Recognition of a helical site on a monooxygenase family protein by an antibody Fv

A glutamate sits amid the helical surface of this site, with an arginine next to it and nonpolar side chains close by. The target is an antibiotic biosynthesis monooxygenase family protein from Desulfobacteraceae, and the binder is an antibody Fv. All structures and effects here are computational: prediction, not an assay, decided each outcome.

Target: MPVKVVIKRKFKNPDIPKISQMLVQARTNAMHEQGYISSETLRGCENPNEIVVLSMWEEKKDWDNFKDCSTRRELEAVFAEMLEAPAEAVVYRMGMGAP

Starting Fv: VH: QVQLQQSDAELVKPGASVKISCKASGYTLTKYFTHWAKQKPEQGLEWIGYISLSDGDTKYNEKFKGKATLTADKSSSTAYMQLNSLTSEDSAVYFCKRLFMDHWGQGTTLTVSS VL: DIQMTQSPASLSVSVGETVTITCRASENIFDVLAWYQQKQGKSPQLLVYAAKFLEDGVPSRFSGSGSGTQYSLKINSLQSEDFGSYYCQHYFKSTMTFGGGTRLEIK

Folding the sequences together gives this model.
């Protein structure tokens, strides 16, 4: 059952070039994981410091494996230094089906 | 600004063990990784491994399994590397570092002499 | 493990010359590559990250390029303070592998 993961980050200063490269790195890391389907990066119109990454995975366990791997955790620790608050991550199932 | 402060140089005899520290300061460090590298004189850098400060998760370069043991003290934001059964081949400068950032420790010189 | 092959191992050049140092990865590292300068007795200093982005404070005479498995560091109009050792390093998948280094000596 495919899932969509929504990661919301509010950066102190999102225009630093290193941040855009870290977002590219995050996508590159995910692309090489089992079950990765796609992702897209969105910037808030009302709050341009807010950047949202939407990713899609074949199964929740594929996201759970990537979420907890050292590659992702290390990059997330660096992001945390640049955020106004902790990143928010929410996982959604596709459609209205049973769990 | 993040700073990584390493312990002082060590002069030790073959067969001994040593424990090198790397303390992070300058801001709140709740979930960072500390990487370690070895550099012998006139030679390149070798990656030893990392430790996650948040949960103690480690990964080692296979070459250093059994030689190095990585630990951390989250409350003091300090990572440690213990080197066992020292030989002259372990004489080197050892660095701690964070990934993605230009945050290197100043290096700790280890001299193993008979 | 991803191996990094750096060349040349050493180079003797004059002030004002242009230098190119190359680094080859054993597999695609997707631009997850840094270049460092190291002066004798000092920690390495970051010059370039993500293959081509200059770290703040690094002179514009330095530039990085490449993709896939082949990467280069170029130093235009070499200055006397540029001598020392240079290393490439991948940081893909939370590991680090360094190139063998290039010792740059001023002729």
């Amino acid at each position: 059952m495919p899932v969509k993961v929504v990661i919301k980050r509010k950066f102190k200063n999102p225009d630093i070039p290193k941040i855009s490269q870290m977002l590219v790195q995050a996508r590159t890391n995910a692309m090489h994981e089992q079950g990765y389907i796609s992702s897209e990066t969105l910037r808030g119109c009302e709050n341009p410091n807010e950047i949202v990454v939407l990713s899609m995975w074949e199964e929740k366990k594929d996201w759970d494996n990537f979420k907890d791997c050292s590659t992702r955790r290390e990059l997330e620790a660096v992001f945390a230094e640049m955020l106004e608050a902790p990143a928010e991550a929410v996982v959604y199932r596709m459609g209205m089906g049973a769990p | 600004q993040v700073q990584l402060q390493q312990s002082d140089a060590e002069l030790v005899k073959p067969g001994a063990s040593v424990k090198i520290s790397c303390k992070a300061s300058g801001y709140t460090l709740t979930k960072y990784f500390t990487h370690w590298a070895k550099q012998k004189p006139e030679q390149g850098l070798e990656w030893i491994g990392y430790i996650s400060l948040s949960d103690g998760d480690t990964k080692y370069n296979e070459k250093f399994k059994g030689k190095a043991t990585l630990t951390a003290d989250k409350s003091s934001s300090t990572a440690y590397m213990q080197l066992n059964s020292l030989t002259s081949e372990d004489s080197a400068v050892y660095f701690c570092k964070r990934l993605f950032m230009d945050h290197w420790g100043q290096g700790t010189t280890l001299t193993v002499s008979s | 493990d991803i191996q990094m092959t750096q060349s040349p191992a050493s180079l003797s050049v004059s002030v004002g010359e242009t230098v190119t140092i190359t680094c080859r990865a054993s597999e695609n590292i997707f631009d997850v590559l840094a270049w460092y300068q190291q002066k004798q007795g000092k920690s390495p200093q970051l010059l370039v990250y993500a293959a081509k982005f200059l770290e703040d404070g690094v002179p514009s005479r330095f530039s990085g390029s490449g993709s896939g498995t082949q990467y280069s560091l170029k130093i235009n109009s070499l200055q006397s303070e540029d001598f020392g050792s240079y290393y490439c390093q991948h940081y893909f998948k939370s590991t680090m592998t360094f190139g063998g280094g290039t010792r740059l000596e001023i002729k």

Binder residues are marked HC (heavy chain) or LC (light chain) and numbered sequentially along each chain; unmarked residues belong to the target. At the start, the glutamate, Glu74, took hydrogen bonds from HC His35 and LC Ser94, while Arg73 formed salt bridges with HC Asp55 and HC Asp57. Each round was built on and compared with the parent, the best design up to that point.

Round 1. In silico, changing HC leucine 99 to arginine and LC phenylalanine 92 to tryptophan was expected to lower affinity sharply. HC Leu99 had rested against Glu74, and LC Phe92 had grazed His32. Arginine might seem a natural partner for glutamate, but the variant could not be placed reliably, perhaps because one of the larger side chains crowded the interface. The parent was kept.

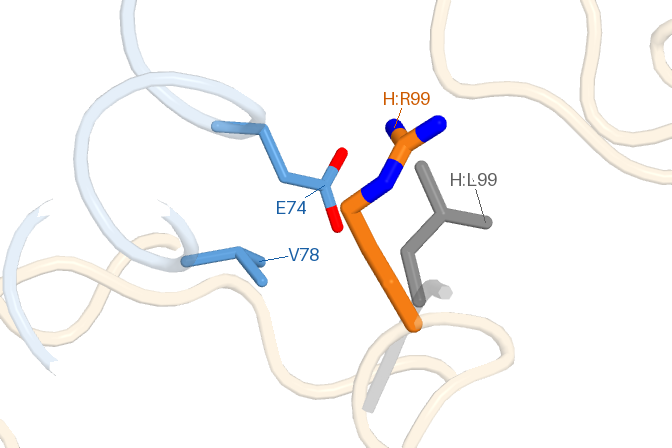
HC leucine 99 to arginine, overlaid on the parent's pose near Glu74 and Val78, with the old side chain gray, the new one orange and target residues blue. Throughout, dashed lines are the polar contacts of just the one model drawn; the text follows the consensus of the predictions, so the two can differ.

Round 2. HC tyrosine 32 to leucine, LC tyrosine 91 to methionine and LC phenylalanine 92 to histidine, when placed in the parent, left predicted binding about where it was. HC Leu32 gave up a faint contact with Ala77, LC Met91 traded a marginal one with Gln25 for packing against Thr71, and LC His92 still only brushed His32. Small gains and losses apparently cancelled, and none of the substitutions was adopted.

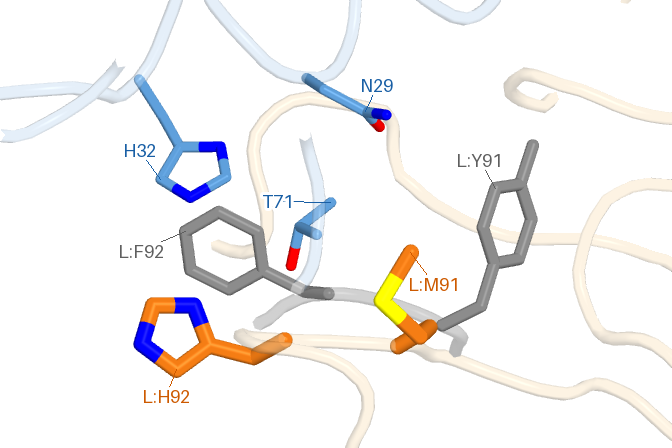
LC tyrosine 91 to methionine and phenylalanine 92 to histidine near Asn29, His32 and Thr71, with the parent overlaid on the new pose.

Round 3. After HC methionine 101 to phenylalanine and LC aspartate 31 to serine, the binder showed a predicted gain in affinity. HC Met101, in CDR-H3, had lain against Val78 and Met82; the ring instead met Lys18 and Met22, whose long chains offer nonpolar surface. LC position 31 made no lasting contact either way, so the ring was the likelier cause, though it was not tested alone. This variant became the parent.

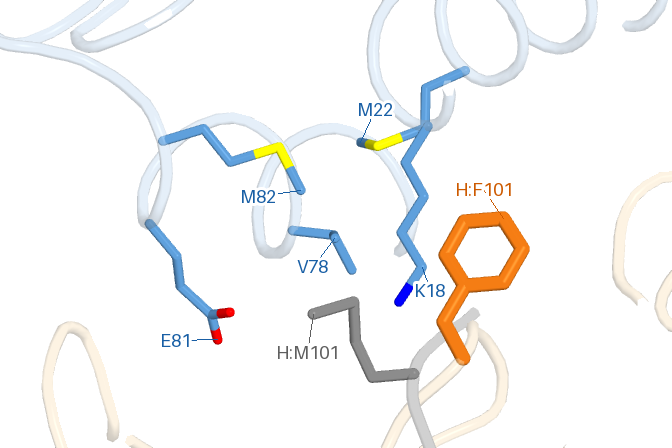
HC methionine 101 to phenylalanine among Lys18, Met22, Val78, Glu81 and Met82.

Round 4. In silico, HC serine 52 to tyrosine with LC phenylalanine 30 to tyrosine was expected to weaken binding greatly. HC Ser52 had skirted Arg73, and LC Phe30 had covered Thr28 and His32. No dependable pose emerged to show which tyrosine was responsible, although the serine's replacement added far more bulk. The parent stood.

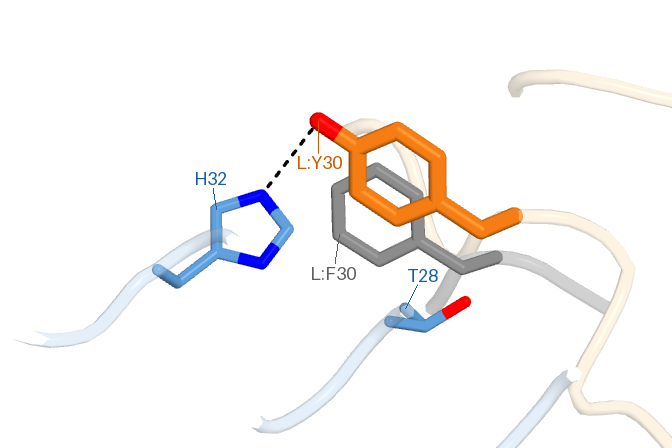
LC phenylalanine 30 to tyrosine beside Thr28 and His32.

Round 5. LC phenylalanine 30 to isoleucine and LC tyrosine 91 to phenylalanine, introduced together, shifted predicted binding unfavorably. LC Ile30 kept His32, adding a backbone hydrogen bond, but lost Thr28; LC position 91 left Gln25 and only grazed Glu74. The pose moved, and HC Phe33 parted from Arg73. These losses seemed to outweigh the new contacts, and the variant was set aside.

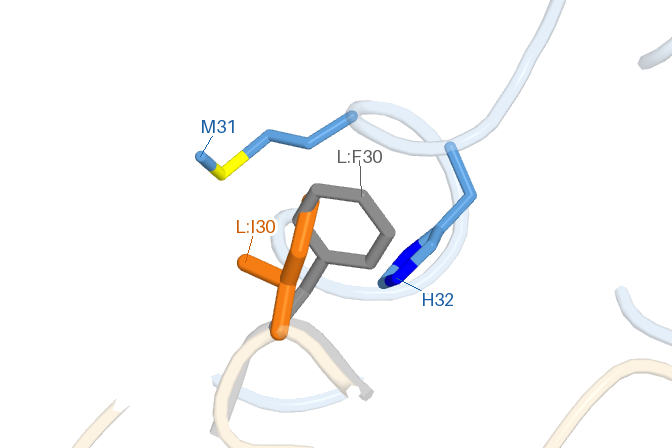
LC phenylalanine 30 to isoleucine near Met31 and His32, with the parent overlaid on the new pose.

Round 6. After HC phenylalanine 101 to leucine, LC tyrosine 49 to phenylalanine and LC serine 94 to threonine, the binder showed a large predicted loss in affinity. The substitutions removed the ring against Lys18 and Met22, deleted a framework hydroxyl where LC Tyr49 had bonded to the Lys18 backbone, and branched a hydrogen-bond partner of Glu74. Without a credible pose, their effects could not be separated. The parent remained.

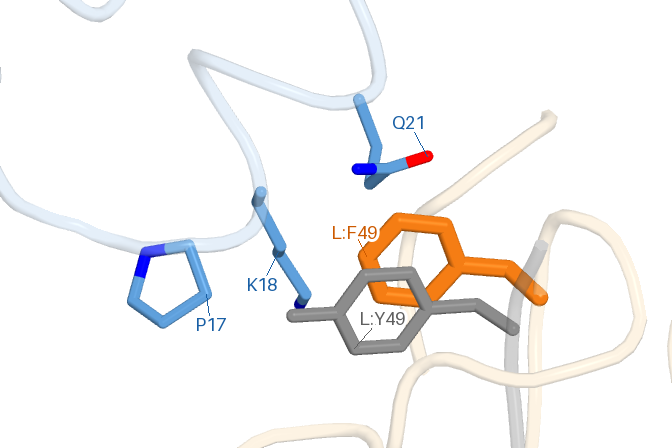
LC tyrosine 49 to phenylalanine, overlaid on the parent's pose near Pro17, Lys18 and Gln21.

Round 7. In silico, LC phenylalanine 30 to tyrosine with LC methionine 96 to arginine was expected to raise affinity. LC Tyr30 preserved the packing against Thr28 and His32 and added a hydrogen bond to His32. LC Arg96, in CDR-L3, formed a salt bridge with Glu74, where methionine had made no stable contact. Either could have helped, and both were carried forward. The result also cast suspicion on HC Tyr52 in round 4.

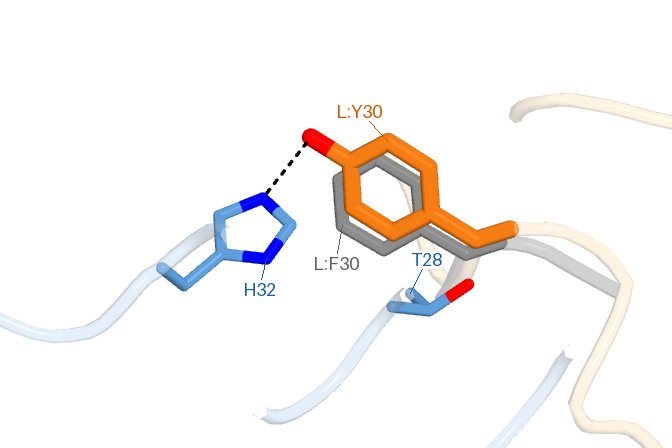
LC phenylalanine 30 to tyrosine with Thr28 and His32.

Round 8. HC serine 52 to tyrosine and LC phenylalanine 92 to serine, when placed in the parent, strongly impaired predicted binding. HC Ser52 had by then been hydrogen-bonded to Arg73, and LC Phe92 had leaned on His32. The pose became uncertain, as in round 4, suggesting that this arrangement had little room for HC Tyr52, though the lost ring may also have mattered. Neither was kept.

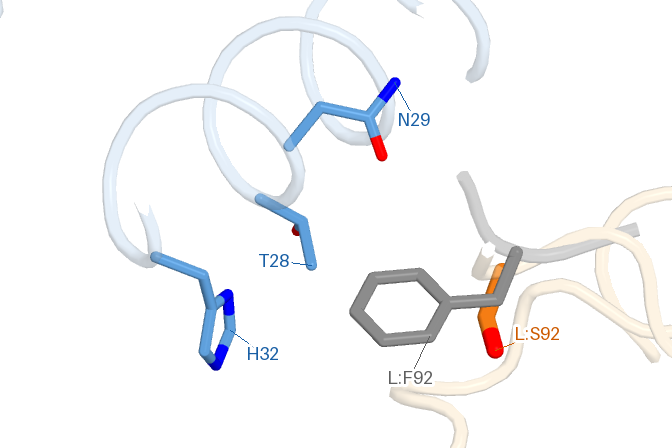
LC phenylalanine 92 to serine, overlaid on the parent's pose near Thr28, Asn29 and His32.

Round 9. After HC phenylalanine 33 to tyrosine and LC phenylalanine 92 to aspartate, predicted affinity fell steeply. HC Phe33 had spanned Ser70, Arg73 and Glu74, where an extra hydroxyl may not have fitted, and the aspartate put a charge in place of a ring against His32. No trustworthy pose distinguished these explanations, and the parent was retained.

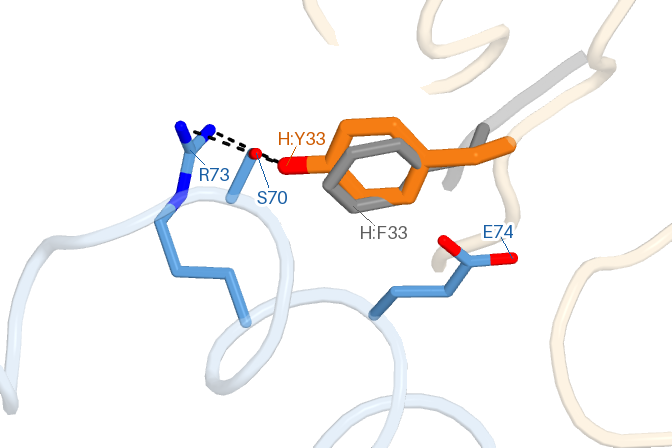
HC phenylalanine 33 to tyrosine beside Ser70, Arg73 and Glu74.

Round 10. In silico, HC phenylalanine 100 to leucine, LC valine 32 to asparagine and LC phenylalanine 53 to isoleucine were together expected to increase affinity. HC Leu100 nestled against Glu74 and Val78, where the ring had only brushed Val78. LC Asn32 replaced simple packing against Gln25 with hydrogen bonds to Gln25 and Asn29, amide meeting amide, and also touched Thr71. LC Ile53 exchanged Pro17 for Lys18 and Met22 while keeping Gln21. The pose shifted, bringing HC Phe101 to Ala77 and Glu81 and leaving LC Arg96 bonded to Ser70 instead of Glu74. Credit belonged to the set, which became the parent.

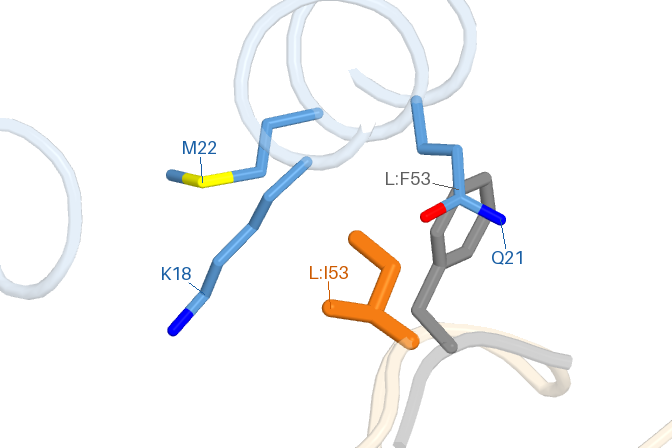
LC phenylalanine 53 to isoleucine near Lys18, Gln21 and Met22, with the parent overlaid on the new pose.

Round 11. HC lysine 31 to leucine and HC serine 52 to tyrosine, added to the parent, left predicted binding essentially unchanged. HC Leu31 came just within reach of Ala77, and HC Tyr52 replaced the hydrogen bond to Arg73 with packing against it. The shifted pose apparently accommodated the ring, but with no advantage the parent stayed.

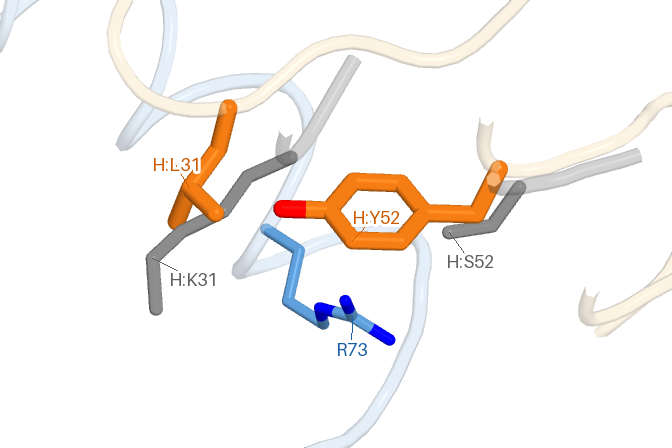
HC serine 52 to tyrosine and lysine 31 to leucine, with Arg73.

Round 12. After HC leucine 29 to phenylalanine and HC serine 52 to tyrosine, the binder showed predicted parity with the parent. HC position 29 stayed clear of the target, and the ring lying against Arg73 again seemed an even trade for the serine's hydrogen bond. Neither was adopted.

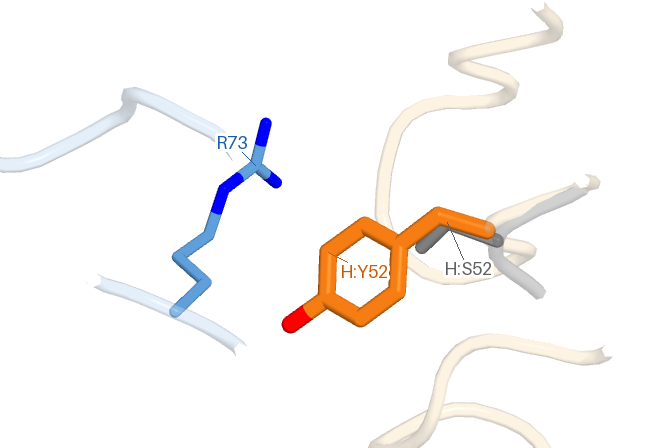
HC serine 52 to tyrosine beside Arg73.

Round 13. In silico, HC serine 52 to tyrosine with LC threonine 95 to arginine was not expected to alter affinity appreciably. The tyrosine made the same exchange at Arg73. LC Arg95, though adjacent to LC Arg96, found no lasting partner, nor had the threonine. The parent was unchanged.

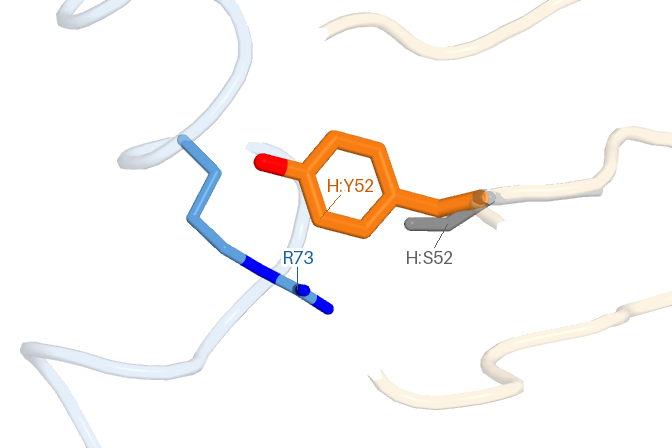
HC serine 52 to tyrosine, drawn with Arg73.

Round 14. HC leucine 29 to phenylalanine, LC isoleucine 53 to asparagine and LC aspartate 56 to glutamate, when placed in the parent, shifted predicted binding far to the unfavorable side. LC Asn53 held Gln21 but lost Lys18 and Met22. LC Glu56 dropped the aspartate's salt bridge to Lys18, although LC Glu55 formed one instead. HC Phe29, tolerated in round 12, reached Ala80. The CDR-L2 substitutions were the likelier cause, and the parent was kept.

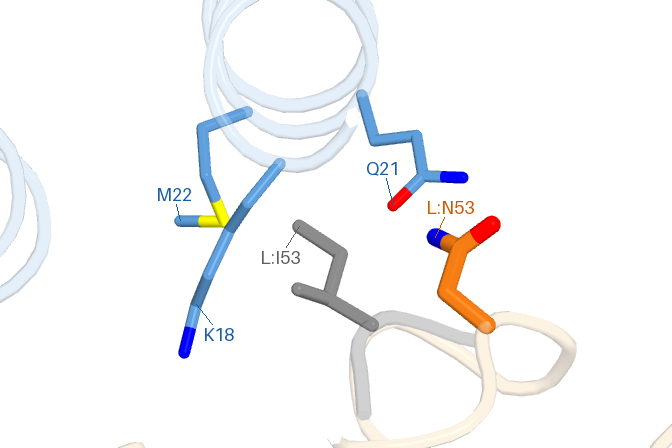
LC isoleucine 53 to asparagine near Lys18, Gln21 and Met22.

Round 15. After HC leucine 100 to isoleucine, LC tyrosine 30 to methionine and LC serine 31 to proline, the binder showed a major predicted loss in affinity. The substitutions reshaped the side chain against Glu74 and Val78, removed the ring over Thr28 and His32, and constrained CDR-L1 beside its backbone hydrogen bond to Gln25. Any might have been disruptive, but the pose was too uncertain to tell. All were discarded.

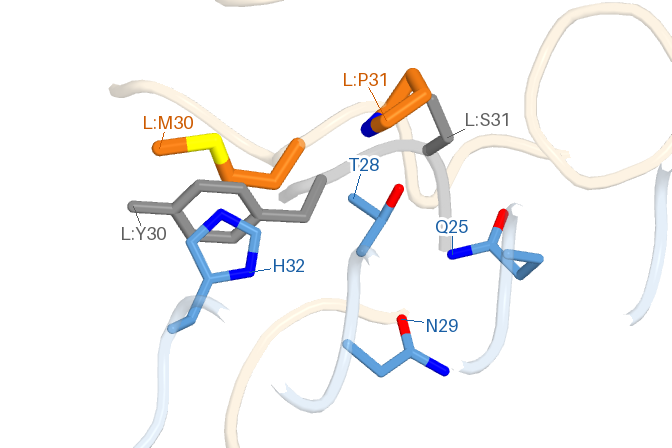
LC tyrosine 30 to methionine and serine 31 to proline near Gln25, Thr28, Asn29 and His32.

Round 16. In silico, HC lysine 31 to leucine, HC serine 52 to tyrosine and LC phenylalanine 92 to serine were expected to leave affinity much the same. HC Leu31 made no firm contact, HC Tyr52 lay against Arg73, and HC Tyr50 lost its hydrogen bond to Ser70. LC position 92 merely grazed Thr71 with either side chain, so its ring appeared dispensable in this pose. The parent stood.

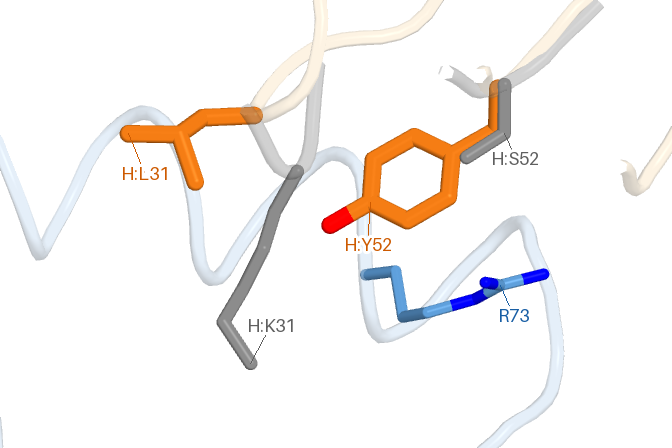
HC serine 52 to tyrosine and lysine 31 to leucine, shown with Arg73.

Round 17. HC tyrosine 32 to phenylalanine and LC tyrosine 91 to valine, introduced together, greatly weakened predicted binding. HC Phe32 lacked the hydrogen bond to Glu81 and drew back from Ala77. LC Val91 kept the backbone hydrogen bond to Thr71, but the salt bridge from HC Asp57 to Arg73 disappeared. The hydroxyl of HC Tyr32, expendable in round 2, may have come to matter in the shifted pose, though the valine could also have loosened the fit. The parent remained.

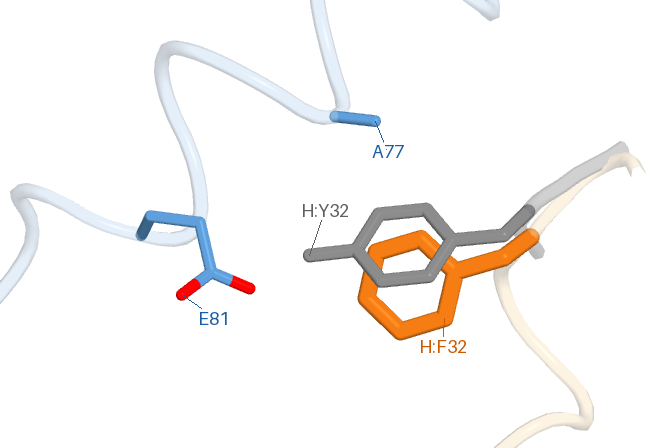
HC tyrosine 32 to phenylalanine beside Ala77 and Glu81.

Round 18. After LC serine 31 to aspartate, LC isoleucine 53 to asparagine and LC arginine 96 to histidine, predicted affinity dropped sharply. LC Asp31 skimmed Gln25 as the serine had, while LC His96 lost the hydrogen bond to Ser70 and scarcely reached Glu74. LC Asn53 again gave up Lys18 and Met22, suggesting that a short polar side chain suited this patch poorly. The variant was not adopted.

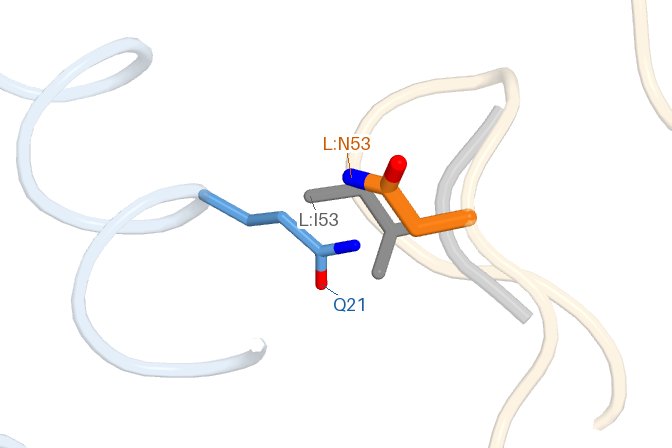
LC isoleucine 53 to asparagine near Gln21, with the parent overlaid on the new pose.

The best design overall was that of round 10, which also carried the substitutions of rounds 3 and 7. It was predicted to bind far better than the starting Fv, with a confidently modelled interface.

Final Fv: VH: QVQLQQSDAELVKPGASVKISCKASGYTLTKYFTHWAKQKPEQGLEWIGYISLSDGDTKYNEKFKGKATLTADKSSSTAYMQLNSLTSEDSAVYFCKRLLFDHWGQGTTLTVSS VL: DIQMTQSPASLSVSVGETVTITCRASENIYSNLAWYQQKQGKSPQLLVYAAKILEDGVPSRFSGSGSGTQYSLKINSLQSEDFGSYYCQHYFKSTRTFGGGTRLEIK

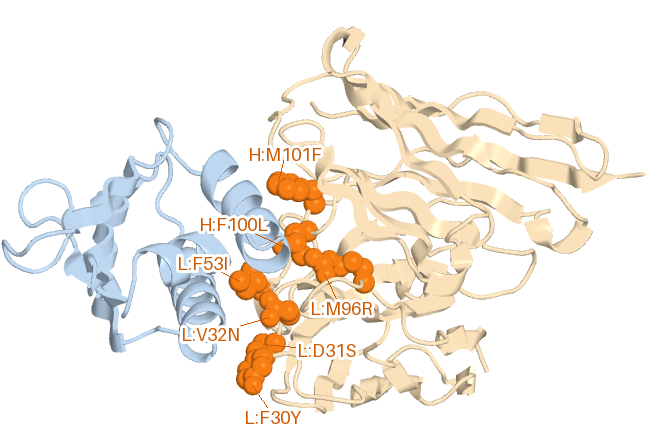
The final complex, with the target pale blue, the binder pale orange and side chains that differ from the start as orange spheres.

The predictions favored a polar core around Arg73 and Glu74: aspartates at HC 55 and 57 for the arginine, histidine at HC 35 for the glutamate, and phenylalanine at HC 33 across both. Beside it they favored nonpolar CDR-H3 side chains, with leucines at HC 99 and 100 and phenylalanine at HC 101 covering Glu74, Ala77, Val78 and Glu81, and the hydroxyl of HC Tyr32 reaching Glu81. In the light chain they favored tyrosine at 30 over Thr28 and His32, asparagine at 32 for Gln25 and Asn29, isoleucine at 53 against Lys18, Gln21 and Met22, aspartate at 56 for Lys18, and arginine at 96 near Ser70.

They disfavored variants with asparagine at LC 53, no ring at LC 30, or arginine at HC 99, although each came with other substitutions. Tyrosine at HC 52 was at best neutral. Even conservative substitutions accompanied large predicted losses, so the modelled site favored preserving the exact shapes and hydrogen-bonding groups that already met it.